Walking a nanobody across a PqqD family protein, one trial at a time

The target was a PqqD family protein from Clostridiales bacterium, and its sequence was: MKIKKGFVLRKVGGENIVVPVGEMSKSFHGMIKLNETGGFLWNFFLKEQSEEEAVAALLGEYEVSREEAERDVERFAEILRSNAFAE
The binder was a nanobody, numbered here simply along the chain as shown, and its starting sequence was: DVQLVESGGGVVQPGGSLRLSCVASGYIGGFFLLGWYRQAPGKEREKVAHILTSLVEIYADSAKGRFTISRDESKNTVYLQMNSLRPEDTAAYYCRAIDESDRPDYWGQGTLVTVSS

The predicted pose of the binder on its target:
Amino acid sequence: MKIKKGFVLRKVGGENIVVPVGEMSKSFHGMIKLNETGGFLWNFFLKEQSEEEAVAALLGEYEVSREEAERDVERFAEILRSNAFAE
Amino acid sequence: DVQLVESGGGVVQPGGSLRLSCVASGYIGGFFLLGWYRQAPGKEREKVAHILTSLVEIYADSAKGRFTISRDESKNTVYLQMNSLRPEDTAAYYCRAIDESDRPDYWGQGTLVTVSS
């Protein structure tokens, strides 16, 4: 899974804000707000990565259970797919 | 079995504010994808904002900077705070809940928002 080109992530007032740029702004007319975990996963998926690799990255970065990490990754990946943000 | 009940719609002048609520009953699960949609007369239903737990909020361009989605897990309630309302925001607003595991798709009955002087 890899996030499509055409997004800019910016940290605004402690919040992670993703907006479309270039050609992506013609297909997605909105903005995405991410918490800390969501911002971490966004950056992780800027390169081609598996969901299992993302789970491992969360476990290495945060003090969370495997079940919690798996749930967060599954939900994050579903949002990327359902909104066509991933290749 | 999940039931969604919206409230908070009404008539407001341009520039005004409304707060919509959607109470989800009959579900004691972990996480829903919760969202707000709207449908103006003669138009197709469109996305307004989505929330997934605390990870991701997605806003349509028509909503960004004016609308805020939020969730109160202790009350099984999702909110849509709408500020700086415009006549083009006039629509029936629907709450939607989707399980990430392709479980049943739930819709509320809708709440009417009219922005007019």
Every structure and every binding result in this talk was computed by a model; none was measured at the bench.

Trial 1. Three edits went in together: G30T in CDR1, with T53P and S54L in CDR2. In the starting design, G30 and T53 only grazed R75 of the target, while S54 made a hydrogen bond to the target's N35 through its backbone. For the binder in complex with the target, G30T + T53P + S54L was predicted to be a strongly affinity-enhancing change. P53 now rested against R75 and I79, and L54 kept the backbone hydrogen bond while its side chain reached D72 and F76. T30 had no steady contact, and the neighbouring L55 gave up its backbone pairing with N35 and its contacts with T37 and D72. The added nonpolar surface at 53 and 54 may have paid for that, though the three edits can't be separated. All three were carried forward.

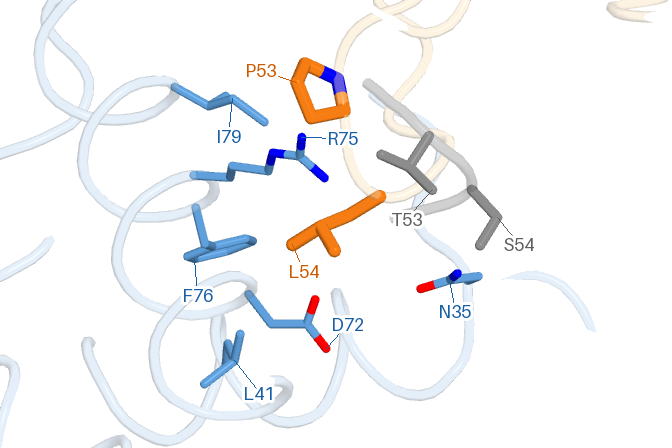
Close-up of S54L and T53P, with the old side chains in gray, the new ones in orange, and target residues N35, L41, D72, R75, F76 and I79 in blue. Each close-up shows one of several predicted models, with close polar atoms joined by dashes; a bond that most other predictions lack is treated as absent in the text.

Trial 2. The edits were F32S in CDR1, plus I58R and Y59K in CDR2. F32 sat against the target's E78, I79 and S82; I58 lay among F28, I32 and F85; Y59 paired backbone to backbone with M31 and touched M31 and K33 with its side chain. Should the binder carry F32S + I58R + Y59K, its affinity for the target was predicted to fall steeply. The model found no binding arrangement it could trust, so there were no new contacts to read. One plausible reason is that polar or charged groups replaced three large, mostly nonpolar side chains, but the trial doesn't say which edit mattered most. The best design so far stayed as it was.

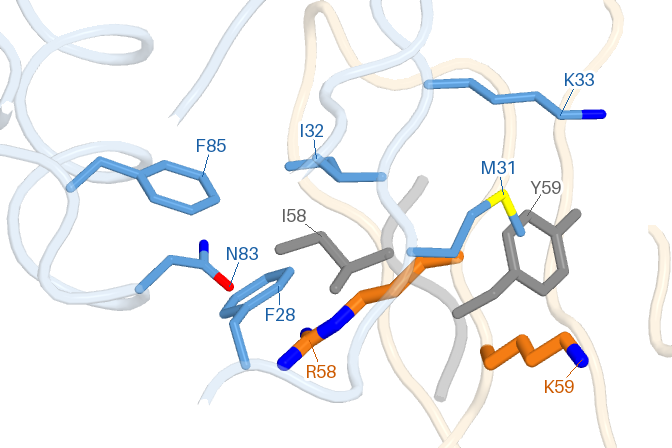
Close-up of Y59K and I58R, with target residues F28, M31, I32, K33, N83 and F85.

Trial 3. Here the edits were F32Y, V56F and Y59F. F32 and Y59 had the contacts just described, and V56, in CDR2, nestled against the target's L34 and I79. F32Y + V56F + Y59F was predicted to be highly detrimental to binding the target, relative to the best design so far. Again the model settled on no reliable arrangement. These are modest changes in chemistry, and perhaps the extra bulk at 56 was hard to fit, but nothing here isolates it. None of the edits was kept.

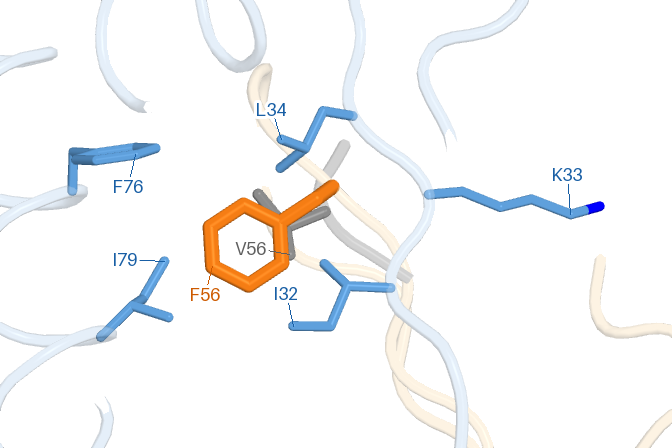
Close-up of V56F, with target residues I32, K33, L34, F76 and I79.

Trial 4. This was a single edit, L52S in CDR2. L52 rested its side chain on the target's I79. Carrying L52S, the binder was predicted to bind far worse than the best design so far. The modelled complex lost its definition, so serine's own contacts are unknown. With only one edit, the inference is cleaner: a small polar side chain probably can't replace leucine's nonpolar surface beside an isoleucine. L52 stayed.

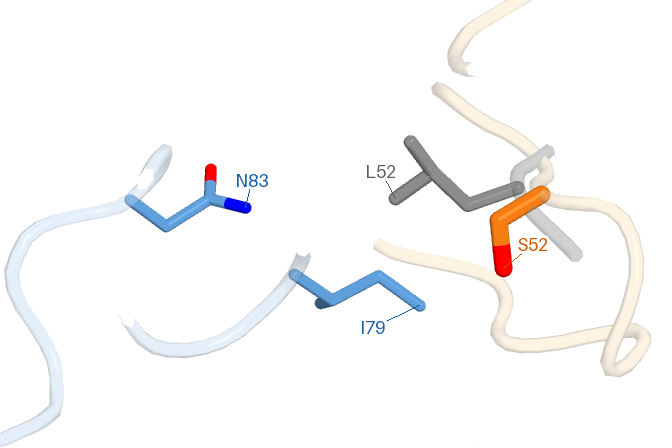
Close-up of L52S, with target residues I79 and N83.

Trial 5. Two edits came together, F32H in CDR1 and P53V in CDR2. F32 was still against E78, I79 and S82 of the target, and P53 against R75 and I79. For the binder in complex with the target, F32H + P53V was predicted to be a strongly affinity-reducing change. No dependable pose came out. Histidine is more polar than phenylalanine, which may suit I79 less well, but the valine could equally share the blame. The best design so far was unchanged.

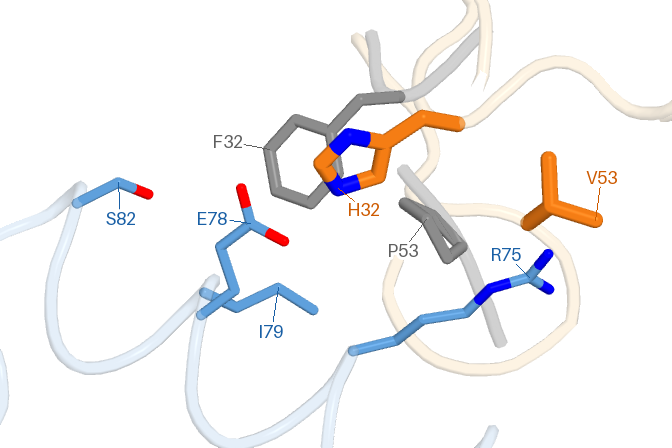
Close-up of F32H and P53V, with target residues R75, E78, I79 and S82.

Trial 6. Three CDR2 edits were combined: P53V, V56A and I58T. P53 touched R75 and I79, V56 touched L34 and I79, and I58 sat among F28, I32 and F85, all on the target. Should the binder carry P53V + V56A + I58T, its affinity for the target was predicted to drop sharply. The model again offered no placement to rely on. Alanine is smaller than valine and threonine more polar than isoleucine, so lost nonpolar contact is a fair guess, shared among the edits. Nothing was carried forward.

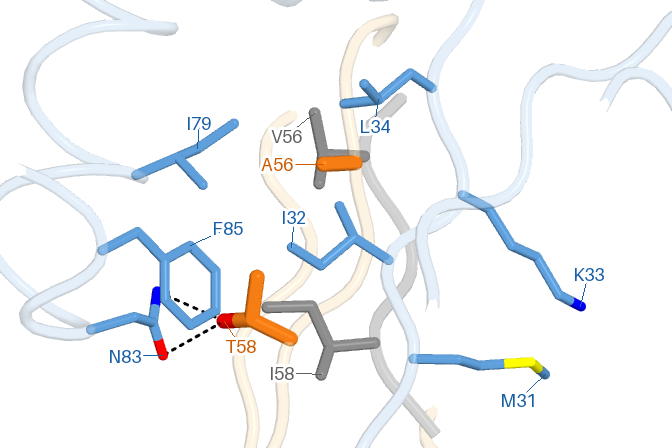
Close-up of I58T and V56A, with target residues M31, I32, K33, L34, I79, N83 and F85.

Trial 7. Position 52 came back alone, this time as L52F. The leucine was still resting on the target's I79. L52F was predicted to be beneficial for binding the target, relative to the best design so far. F52 touched the same I79, while P53 next door let go of it and kept R75. The contact list doesn't really explain the gain; phenylalanine's larger nonpolar surface is a reasonable guess. L52F was carried forward.

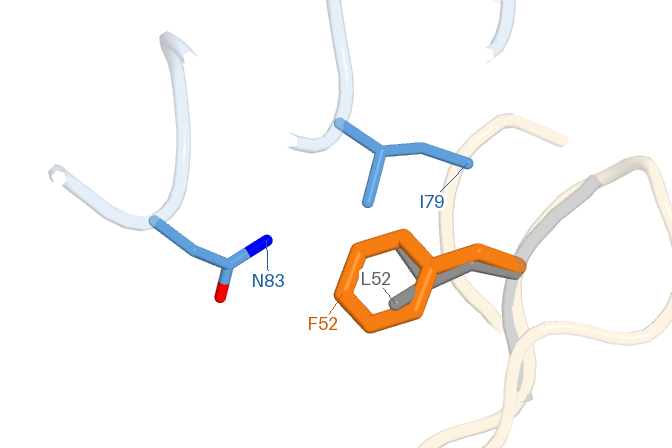
Close-up of L52F, with target residues I79 and N83.

Trial 8. The edits were T30D and F32S, both in CDR1. T30 made only slight contact with the target's R75, whereas F32 lay against E78, I79 and S82. Carrying T30D + F32S, the binder was predicted to bind worse than the best design so far. D30 did form a salt bridge with R75, as opposite charges can. But S32 held nothing steadily, and the binder's R103 lost its salt bridge with E78. The new charge pair apparently didn't make up for those losses, though the two edits weren't tested apart. Both were dropped.

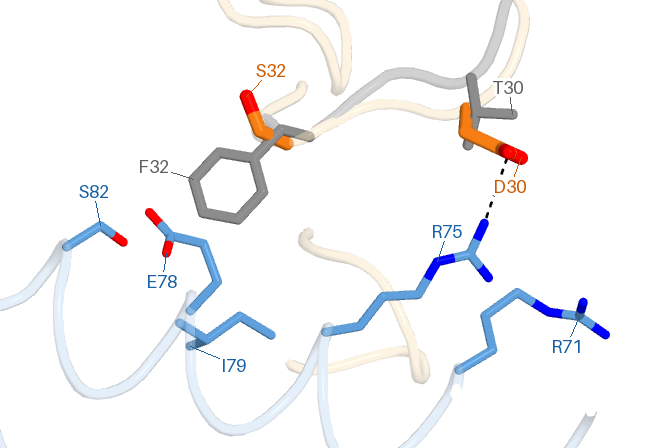
Close-up of F32S and T30D, with target residues R71, R75, E78, I79 and S82.

Trial 9. One edit, L54E in CDR2. L54 made its backbone hydrogen bond to the target's N35 and laid its side chain on D72 and F76. For the binder in complex with the target, L54E was predicted to be an affinity-reducing change. The backbone bond survived, but the contacts with D72 and F76 went. Nearby, L55 regained its backbone pairing with N35 and touched T37, and P53 exchanged its side-chain contact with R75 for a backbone hydrogen bond; F32 lost S82. A negative glutamate near the negative D72 is a likely problem. L54 stayed.

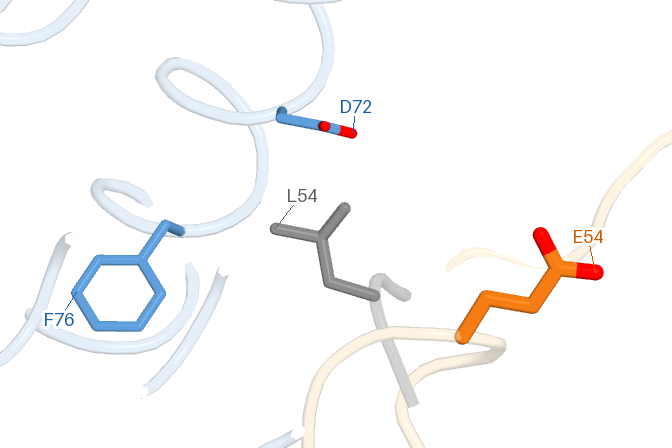
Close-up of L54E, with target residues D72 and F76.

Trial 10. Another single edit, Y59I in CDR2. Y59 paired with the target's M31 through the backbone, and its ring touched M31 and K33. Should the binder carry Y59I, its affinity for the target was predicted to fall a long way. No trustworthy pose emerged. Isoleucine is nonpolar but has no ring, which suggests that greasiness alone wasn't enough here. Y59 was kept.

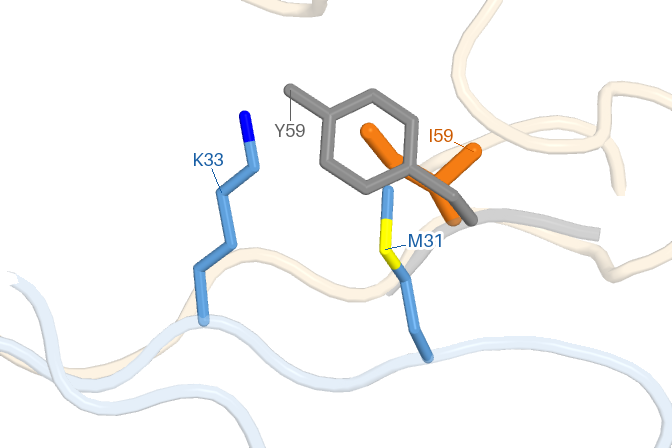
Close-up of Y59I, with target residues M31 and K33.

Trial 11. Two edits came together, L33M in CDR1 and L55N in CDR2. L33 had no steady contact with the target, and L55 only brushed K33 and N35. L33M + L55N was predicted to be beneficial for binding the target, relative to the best design so far. Yet the contacts at both positions read just as before, so they don't explain the improvement, and the two edits can't be told apart. Both were carried forward.

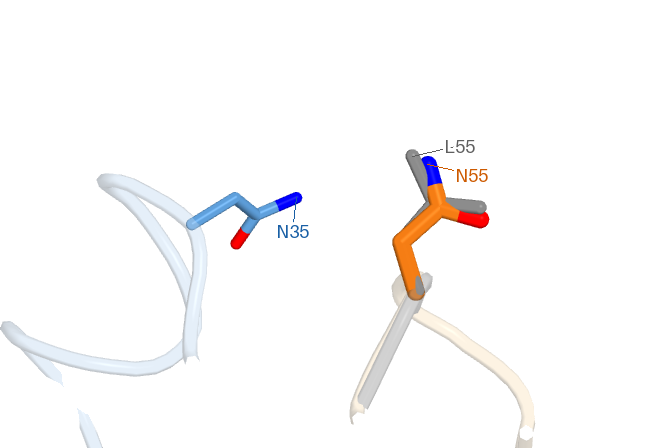
Close-up of L55N, with target residue N35.

Trial 12. Back to position 59, now with Y59F alone. The tyrosine held M31 of the target through both backbone and side chain. Carrying Y59F, the binder was predicted to bind about as well as the best design so far. F59 kept the M31 contacts and also touched K33. Since this edit removes only the hydroxyl, the ring seems to be the part that counts. Y59 remained in the best design.

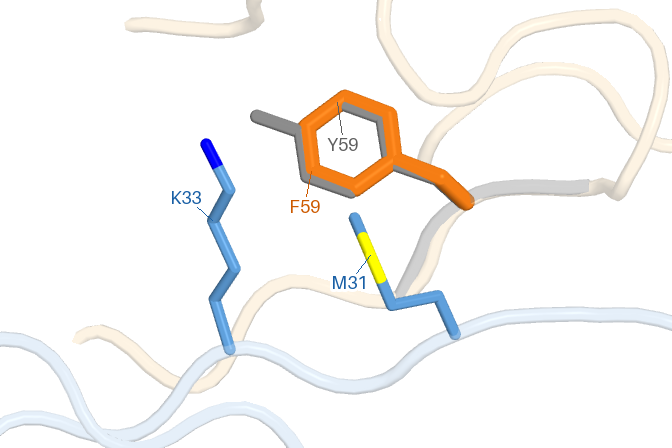
Close-up of Y59F, with target residues M31 and K33.

Trial 13. The same position once more, as Y59N, with the tyrosine still on M31. For the binder in complex with the target, Y59N was predicted to be an affinity-reducing change. The backbone pairing with M31 survived, but the side-chain contact didn't. Around it, I58 picked up N83, V56 lost F76, and D61 lost its side-chain hydrogen bond to the backbone of G30. Asparagine is small, polar and ringless, a poor stand-in for tyrosine beside a methionine. The edit was dropped.

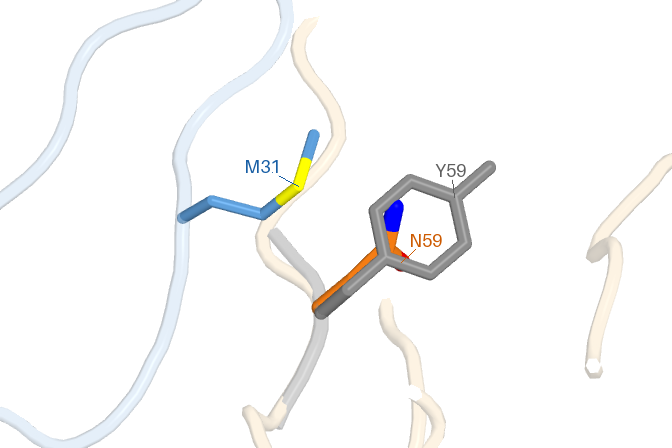
Close-up of Y59N, with target residue M31.

Trial 14. A single CDR1 edit, T30W. T30 had only a marginal contact with the target's R75. Should the binder carry T30W, its affinity for the target was predicted to hold roughly steady. W30's contact with R75 was just as marginal. Even a large aromatic side chain found little to hold, so this position is probably at the edge of the interface. T30 stayed.

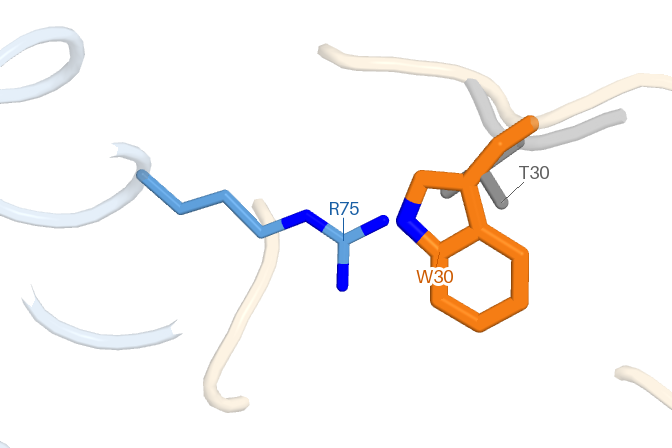
Close-up of T30W, with target residue R75.

Trial 15. In CDR2, E57Y. E57 paired backbone to backbone with the target's K33 and rested its side chain on the same lysine. E57Y was predicted to be roughly neutral for binding the target, relative to the best design so far. Y57 kept both contacts, although V56 lost F76. The preserved backbone pairing may be why the loss of a negative charge near a lysine cost so little. E57 was retained.

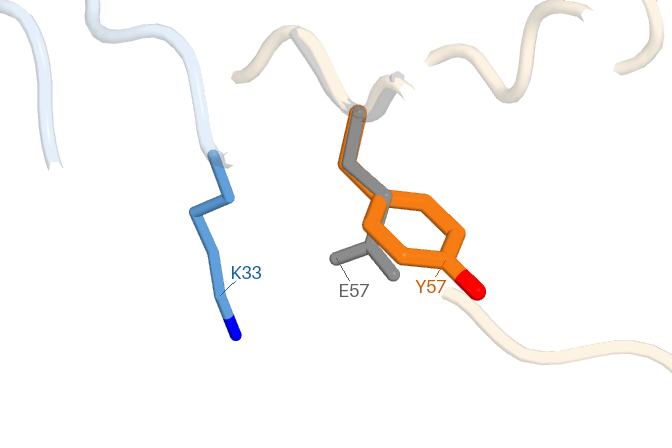
Close-up of E57Y, with target residue K33.

Trial 16. Three CDR2 edits were combined: P53F, L54Y and I58S. P53 touched the target's R75; L54 had its backbone bond to N35 and side-chain contacts with D72, R75 and F76; I58 sat among F28, I32 and F85. Carrying P53F + L54Y + I58S, the binder was predicted to bind far worse than the best design so far. The model gave no arrangement worth interpreting. Small, polar serine in a nonpolar spot is one suspect, but the two bulkier rings can't be cleared. All three were dropped.

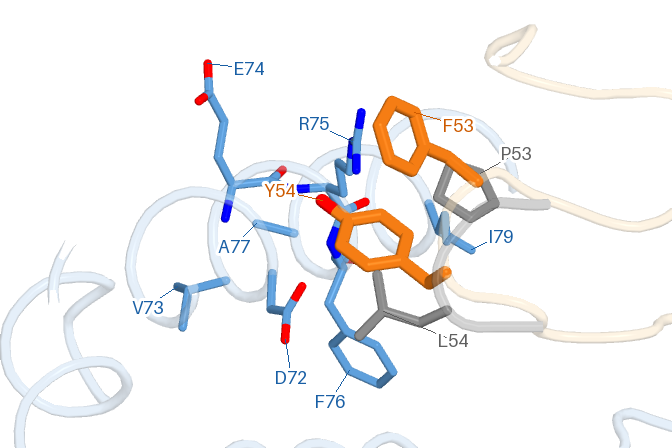
Close-up of L54Y and P53F, the variant laid onto the earlier design's pose, with target residues D72, V73, E74, R75, F76, A77 and I79.

Trial 17. The edits were F32R in CDR1 and F52S in CDR2. F32 covered E78, I79 and S82 of the target, and F52 sat on I79. For the binder in complex with the target, F32R + F52S was predicted to be a strongly affinity-reducing change. S52 still reached I79, but R32 merely grazed E78, and the binder's R103 lost its side-chain packing there. Giving up two aromatic side chains is the likely cost, shared between the edits. The best design so far stood.

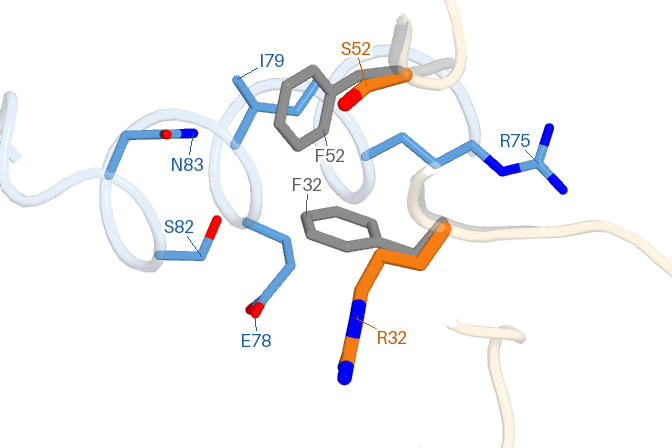
Close-up of F32R and F52S, with target residues R75, E78, I79, S82 and N83.

The overall best was therefore the design from trial 11, carrying G30T, L33M, L52F, T53P, S54L and L55N, and it was predicted to bind far better than the start: DVQLVESGGGVVQPGGSLRLSCVASGYIGTFFMLGWYRQAPGKEREKVAHIFPLNVEIYADSAKGRFTISRDESKNTVYLQMNSLRPEDTAAYYCRAIDESDRPDYWGQGTLVTVSS

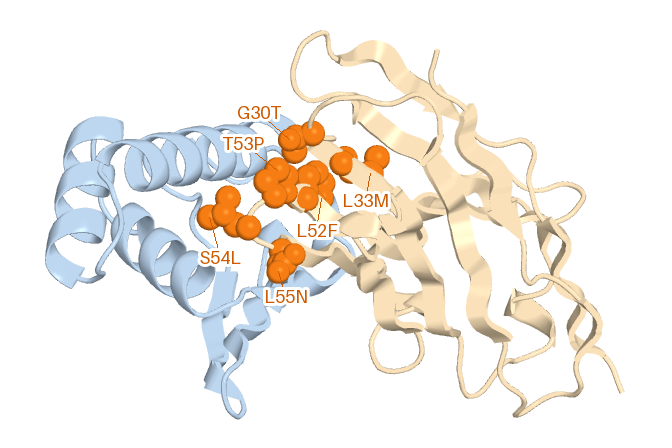
The whole final complex, with the target in pale blue, the binder in pale orange, and the side chains that differ from the start as orange spheres.

So what does this target want from a binder? The predictions favor a CDR2 that runs along the target's strand residues and turns nonpolar side chains toward it. Position 52 wants a large nonpolar side chain against I79: phenylalanine did better than leucine, and serine alone failed badly. Position 54 favors leucine beside D72, R75 and F76, and glutamate is best avoided there. Position 59 wants an aromatic ring on M31; phenylalanine matched tyrosine, while isoleucine and asparagine both lost ground.

Other lessons carry more doubt, because the edits came in groups. F32, P53, V56 and I58 look worth keeping, since every trial that replaced one of them was predicted to do worse, but none was changed alone. Polar or charged replacements at 32 and 58 look especially risky. Position 57 tolerated tyrosine as well as glutamate, with its backbone pairing to K33 intact, and position 30 gained nothing from tryptophan. The help from L33M and L55N remains shared and unexplained.

Finally, some contacts were never tested by an edit. In the final model, E100 pairs with the target's R75 and R103 with its E78, opposite charges in each case, while D61 holds H29 and G30 and K64 rests on M31. The cautious course is to leave them alone.